# Designing a minibinder for the loops of a PemK/MazF toxin

A binding site made mostly of loops poses a mixed chemical problem. Greasy side chains sit beside charged ones, with exposed backbone in between, and a binder has to compensate for the water it strips from any polar group it covers. This site belonged to a bacterial PemK/MazF family toxin from a type II toxin-antitoxin system, and the design was a helical minibinder of 69 residues. All structures and binding effects described here were computed, not measured.

Target sequence: MGVRPAFPATAGKKEMKRGNVVWVNLTDTFPPEMGKMRPGIIISNTDHNGILETVVIIPLSSRAPEIWPLRVRIAVGTKKPSFAIIPGLRQVSKARLHEVIGIASEETTESLFAAATAYLSD

Starting binder sequence: SLRLLTYRQFAAAYAKDYDDIKAEENGEEVDWDSEFSEDDFNNIDFDKYSDDFLRLMRKLYRKHLAYVQ

Backbone model:
Amino acid sequence: MGVRPAFPATAGKKEMKRGNVVWVNLTDTFPPEMGKMRPGIIISNTDHNGILETVVIIPLSSRAPEIWPLRVRIAVGTKKPSFAIIPGLRQVSKARLHEVIGIASEETTESLFAAATAYLSD
Amino acid sequence: SLRLLTYRQFAAAYAKDYDDIKAEENGEEVDWDSEFSEDDFNNIDFDKYSDDFLRLMRKLYRKHLAYVQ
């Protein structure tokens, strides 16, 4: 039985878990979407990430301060703090994902869900 | 711990991010790593923004208040 996925894999296996902070190539996005190569945090369900060719991310900025629910602090092991820009939540192809640079805590992930829910809902 | 903002400060922060996104769309260089200054927070011109934008900001600000304090 052939088990090759229907989706082409990126070169090498990438960590696709919720909470992973990865470099994301957004250089050919459609304005006014956030662009450039920048960090993003994966918030999509880990099991879905393993099957689908897309993930859902929130892009990061180093611009202080944390402002709930718009900007949520992410501890990622960098020298400067990073902030998830909640309105920038979007789907991306796994092909846009590059090196994993950190892993957010469960507490941070729950804070992201709270902020995203507050932003997205009435 | 989360900082409790005034409505004016909250709206200024959101507007600044939105304005920077539009500037980048128009080919301007935007430094996403620059910090918000106190002037950024305190010098918003509310007459610049539509009534719909201000209503959206008040709705989000109520959630900010409820969550932070």

In the starting model, the binder's first helix ran past target I67, P69 and L70, presented acidic side chains to target R63, R71 and K36, and reached target P31, P32 and M34. The binder loop after this helix followed the target from S62 to P65. The second helix touched target P65 and I67, while the third met target W68 and the toxin's C-terminal end, A118 to D122.

Each round made substitutions in the reference, meaning the best design up to that point.

Round 1. F10Y+E24R, both in the first helix, raised predicted affinity and became the reference. Binder F10 had rested against target I67, P69 and L70; tyrosine kept I67 and hydrogen-bonded to the target backbone at W68. Position 24 traded a salt bridge with target K36 for packing against target P31 and P32 and a hydrogen bond to the backbone of E33. The whole pose shifted too, so this round alone could not divide the credit.

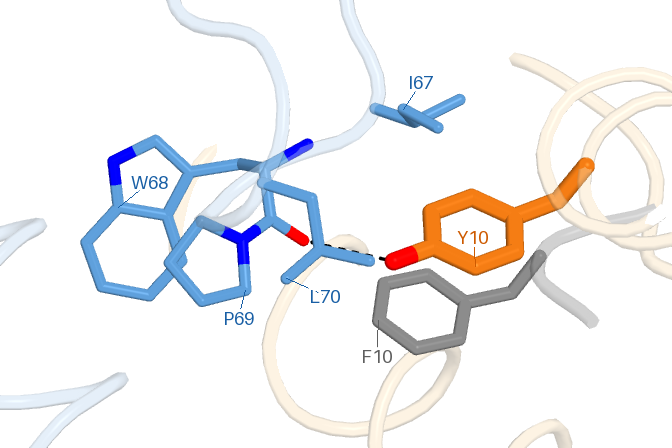
F10Y is shown with the old side chain in gray, the new one in orange, and target I67, W68, P69 and L70 in blue. The close-ups each come from a single predicted structure, whose polar contacts are dashed; the text follows the consensus of the predictions, so the two can differ.

Round 2. D20Q+K63V was predicted to be severely damaging. Binder D20, in the first helix, had formed a salt bridge with target R63. Binder K63, in the third, had touched target W68 and hydrogen-bonded to the backbone of A118. The variant could not be placed reliably on the target, and either loss may have contributed.

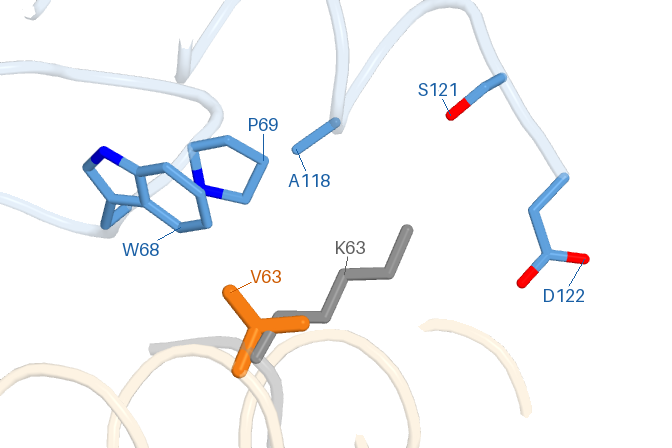
K63V, with the variant laid onto the earlier design's pose, appears near target W68, P69, A118, S121 and D122.

Round 3. Y67H, near the end of the third helix, came out ahead in the prediction and was carried forward. Histidine lay against target W68, as tyrosine had, so the local contacts did not explain the gain. Elsewhere, new hydrogen bonds joined the backbone of binder A13 to target R71 and binder R24 to target T29. Perhaps the smaller ring let the binder settle more comfortably.

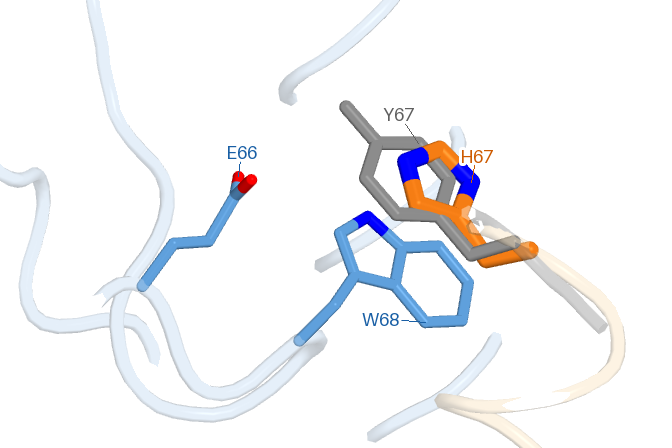
Y67H is shown beside target E66 and W68.

Round 4. H67I made the design much less likely to bind, by the model. With the histidine that had met target W68 replaced, no dependable bound arrangement emerged. Tyrosine and histidine both offer a flat ring to tryptophan, and a branched aliphatic side chain was probably a poor stand-in.

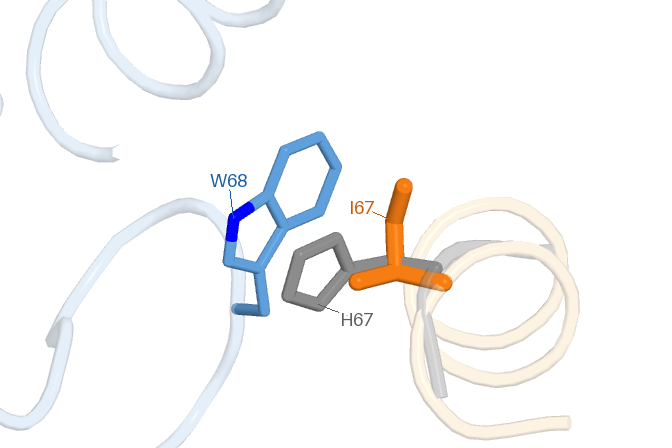
H67I on the binder is shown with target W68.

Round 5. With Y10A, predicted affinity was lower. Binder Y10 had been packed against target I67 and W68 and bonded to the backbone of W68, whereas alanine only grazed I67. Binder K63 also lost touch with target W68. A methyl group apparently lacked both the reach and the hydrogen-bonding ability that this spot could use.

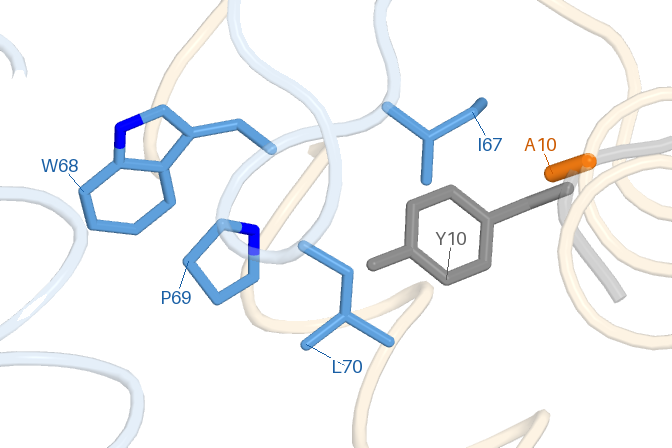
Y10A is shown among target I67, W68, P69 and L70.

Round 6. K63A fell behind the reference in the prediction. Alanine still touched target W68, but the lysine's hydrogen bonds to the target backbone at A118 and S121 were gone. An ammonium group pairs well with exposed carbonyls near the end of a helix, which may have been the lysine's main contribution.

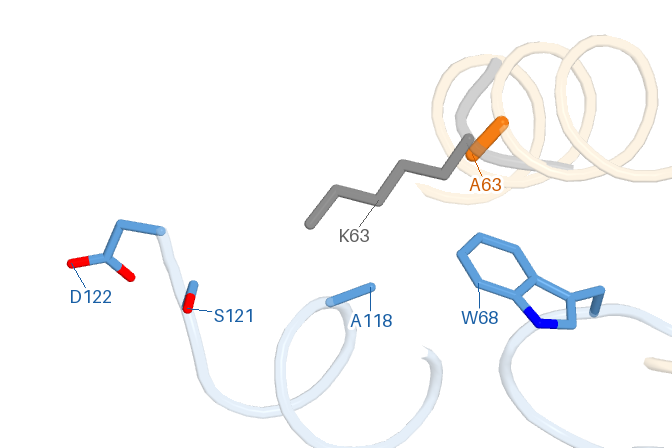
K63A is shown with target W68, A118, S121 and D122.

Round 7. K63V, this time alone, was predicted to be damaging. Like alanine, valine kept the contact with target W68 and gave up the bonds to the target backbone, so extra hydrophobic bulk seemed no replacement for them. The setback was smaller than in round 2, suggesting that D20Q had added harm there, although the reference had since changed.

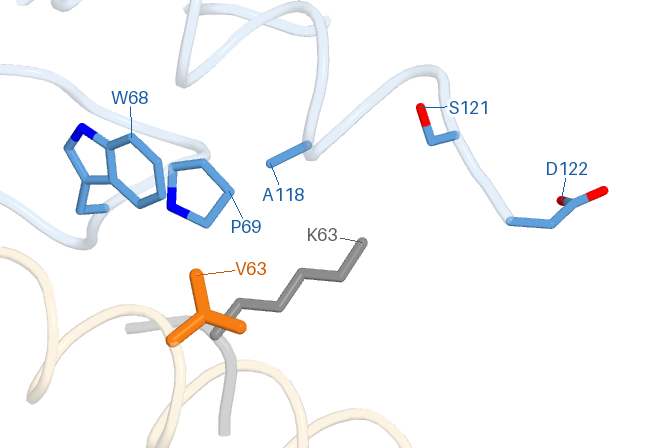
K63V appears alongside target W68, P69, A118, S121 and D122.

Round 8. Y10R lowered predicted affinity sharply. Arginine only brushed target I67 and W68 and did not reproduce the tyrosine's bond to the backbone. Farther along the helix, binder I21 lost target P32, and binder R24 came close to the like charge of target R63. A flexible, charged donor appeared ill suited to a largely nonpolar patch.

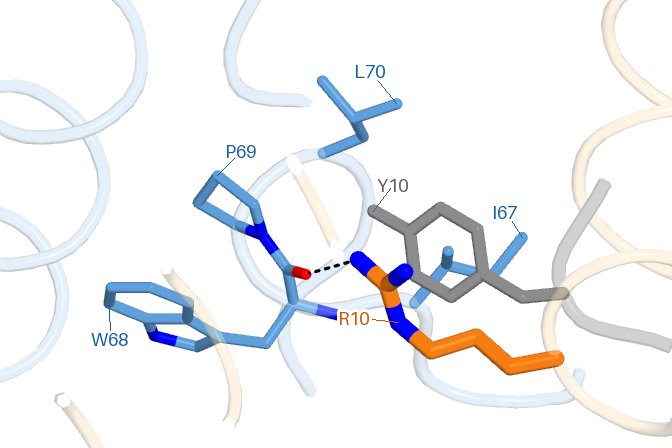
Y10R is shown with target I67, W68, P69 and L70.

Round 9. R24E+L60A came out far behind in the prediction. Binder R24 had engaged target T29, P31, P32 and E33, while binder L60, in the third helix, had covered target P69 and L70. The model found no convincing pose for the variant. Weakening separate parts of the interface at once may have been too much, but the share of each substitution was unclear.

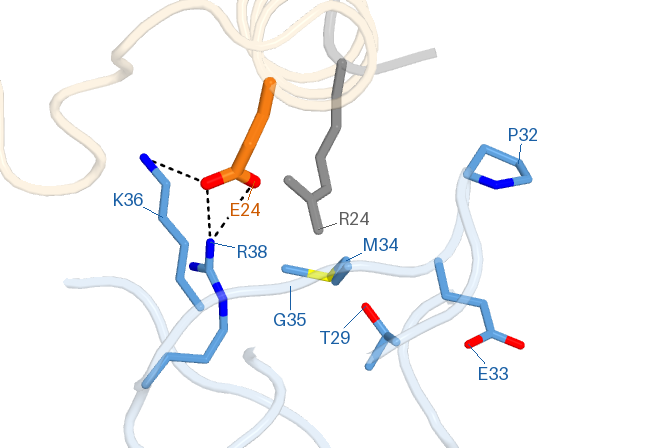
R24E is shown near target T29, P32, E33, M34, K36 and R38.

Round 10. K63R left the design less likely to bind, by the model. The binder's new arginine touched target A118 and bonded to its backbone, but lacked the lysine's contacts with target S121 and W68. Binder L60 also slipped off target P69. Since the charge was unchanged, the size and bonding geometry of lysine probably mattered as well.

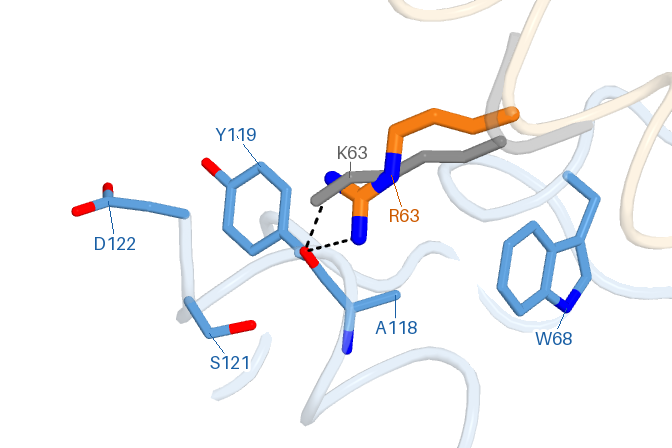
K63R on the binder is shown with target W68, A118, Y119, S121 and D122.

Round 11. D17L, in the first helix, was predicted to be highly damaging. The aspartate had formed salt bridges with target R63 and R71, and the leucine variant had no trustworthy placement. Leucine has a similar branched shape but no charge, so it would likely cover these arginines without compensating them for lost water.

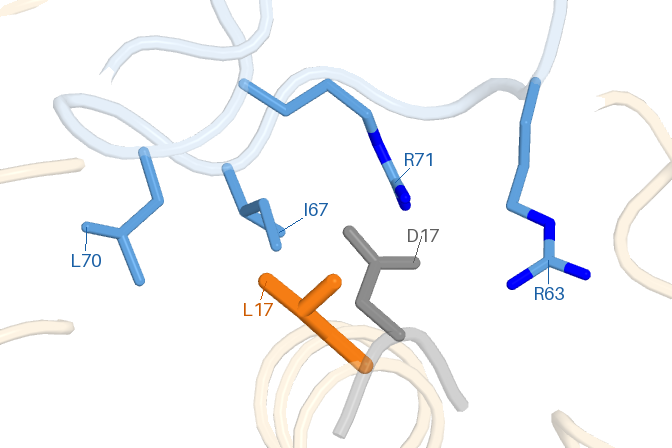
D17L is shown among target R63, I67, L70 and R71.

Round 12. R24E on its own gave lower predicted affinity. Glutamate recovered the original salt bridge with target K36 but surrendered the arginine's contacts with target T29, P31, P32 and E33. This reversal supported a role for E24R in the gain of round 1: fitting the proline-rich loop seemed worth more than the charge pair. The milder result also implied that L60A had added to the damage in round 9.

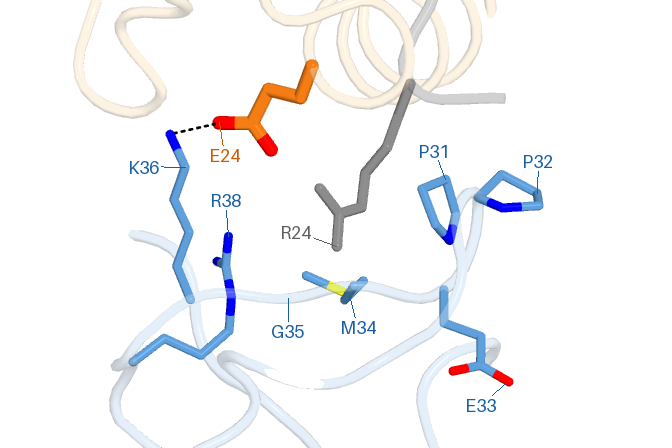
R24E appears beside target P31, P32, E33, M34, K36 and R38.

Round 13. After H64L, in the third helix, the design was far less likely to bind, by the model. Histidine had touched target I67 and W68 and hydrogen-bonded to the backbone of W68. Leucine kept only the packing against W68, and binder R24 drifted toward the positive charge of target R63. Despite its greasy side chains, this target loop appeared to need polar partners for its backbone.

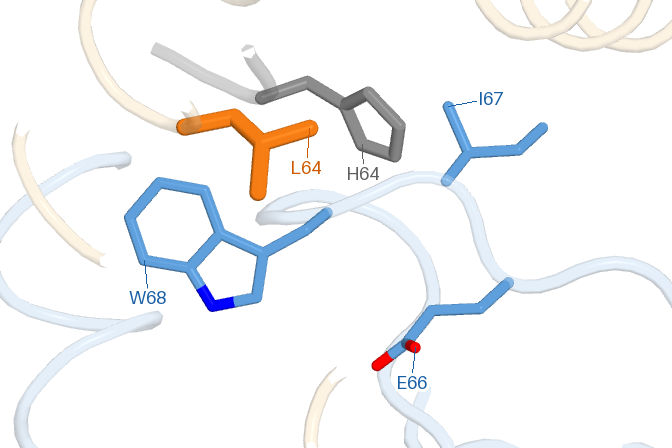
H64L is shown with target E66, I67 and W68.

Round 14. F36N, in the loop after the first helix, was predicted to be strongly advantageous and became the new reference. Although well packed in the starting design, binder F36 by now only skimmed target R63, A64 and P65. Asparagine sat against P65, hydrogen-bonded to target R71 and restored a main-chain hydrogen bond with A64. Its binder neighbor E35 also gained contact with target R63 and A64. The smaller, polar residue plausibly let the loops fit together, outweighing contacts lost elsewhere.

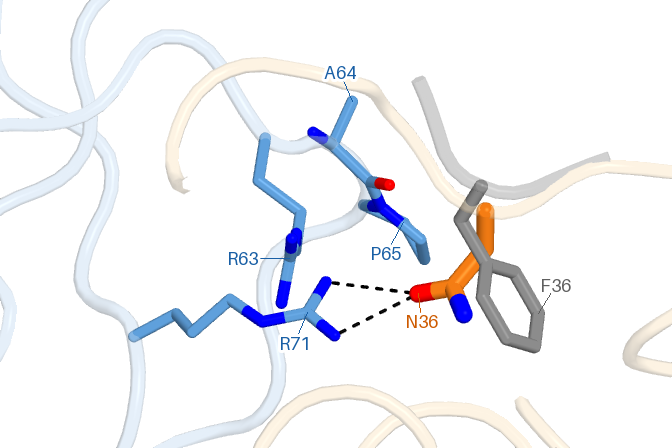
F36N is shown with target R63, A64, P65 and R71.

Round 15. W32Q, in the same binder loop, came out behind in the prediction. Tryptophan had leaned on target M34 and R38. Glutamine lost that packing, though its backbone kept a hydrogen bond to target S61 and added one to target R63. The broad indole surface seemed to be worth more here than the added polar contact.

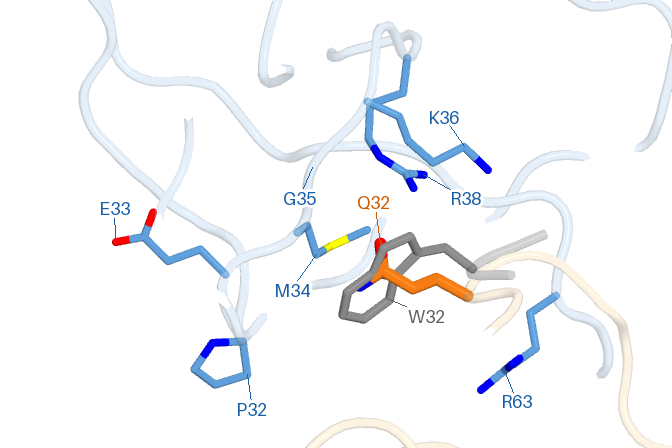
W32Q is shown near target P32, M34, K36, R38 and R63.

Round 16. Predicted affinity was much lower with I21F+S34A. In the first helix, phenylalanine kept the isoleucine's contact with target P32 and added target M34. In the loop, alanine kept the serine's backbone bond to target R63. Binder E35 did lose its packing against target R63 and A64, but the contacts offered no clear account of so large a drop, and neither substitution was tested alone.

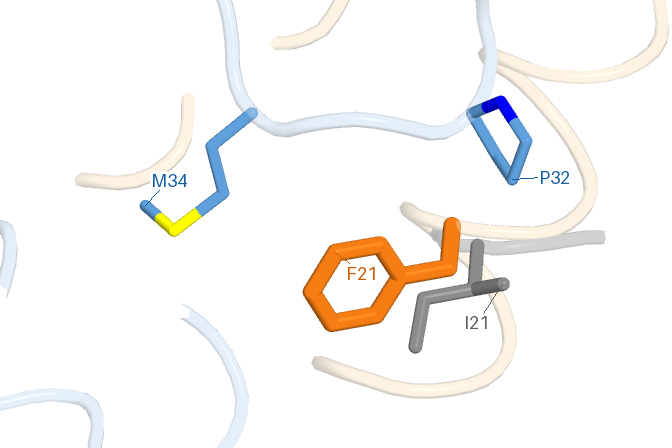
I21F is shown beside target P32 and M34.

Round 17. Y10I was predicted to be very damaging. Isoleucine preserved the packing against target I67 but could not supply the tyrosine's hydrogen bond to the backbone of target W68. Binder Y14 also lost target I67, and binder W32 lost target R38. Hydrophobic contact alone therefore seemed insufficient at position 10.

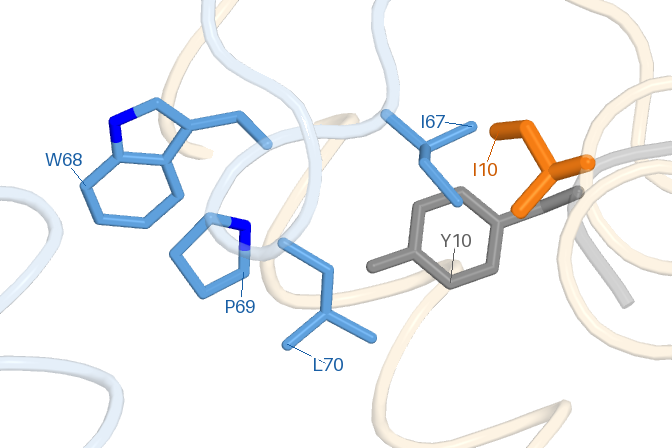
Y10I appears with target I67, W68, P69 and L70.

Round 18. Y10Q+I21V finished far behind the reference in the prediction. It removed the binder ring that had met target I67 and bonded to the backbone of W68, and shortened the side chain resting on target P32. No reliable complex was obtained. The result fitted the earlier sensitivity of position 10, but I21V may have contributed too.

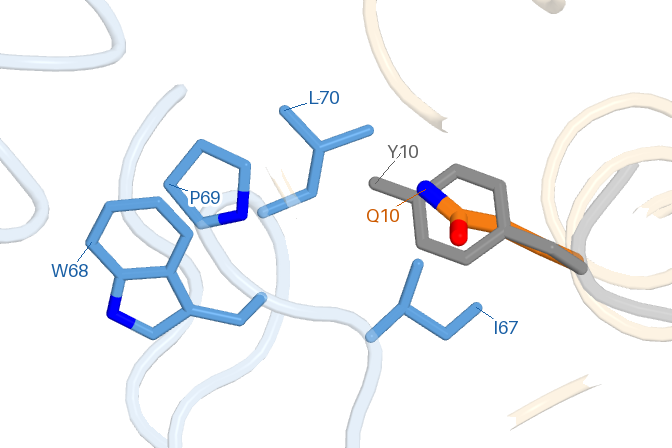
Y10Q is shown near target I67, W68, P69 and L70.

The best design overall was the reference from round 14, carrying F10Y+E24R+F36N+Y67H. Its predicted affinity was much higher than that of the starting binder, and its interface was modelled with confidence.

Final binder sequence: SLRLLTYRQYAAAYAKDYDDIKARENGEEVDWDSENSEDDFNNIDFDKYSDDFLRLMRKLYRKHLAHVQ

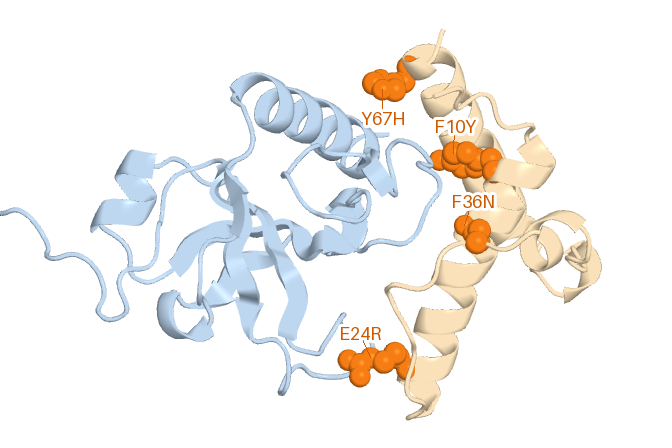
The whole final complex is shown with the target in pale blue, the binder in pale orange, and side chains that differ from the start as orange spheres.

The predictions favored side chains that combined packing with hydrogen bonds to the target's exposed backbone. Binder Y10 and H64 did this around target I67 and W68, and binder R24 did it along target P31 to E33. For the target backbone at A118 and S121, lysine at binder position 63 was preferred to alanine, valine or arginine. The target's R63 and R71 called for an acid at binder position 17, and probably at 20, with a small polar asparagine at 36. Elsewhere the predictions favored a compact ring at binder position 67 against target W68, tryptophan at 32 against target M34 and R38, and, on less direct evidence, leucine at 60 over target P69 and L70.

Above all, the predictions argued against treating this site as a simple greasy patch. Aliphatic replacements at binder positions 10, 17, 63, 64 and 67 all lowered predicted affinity, in several cases while keeping some packing. Polarity alone was not enough either, as arginine at 10 and glutamine at 32 suggested. The favored side chain was generally one shaped to rest on a target loop while bringing its polar group within reach of a partner.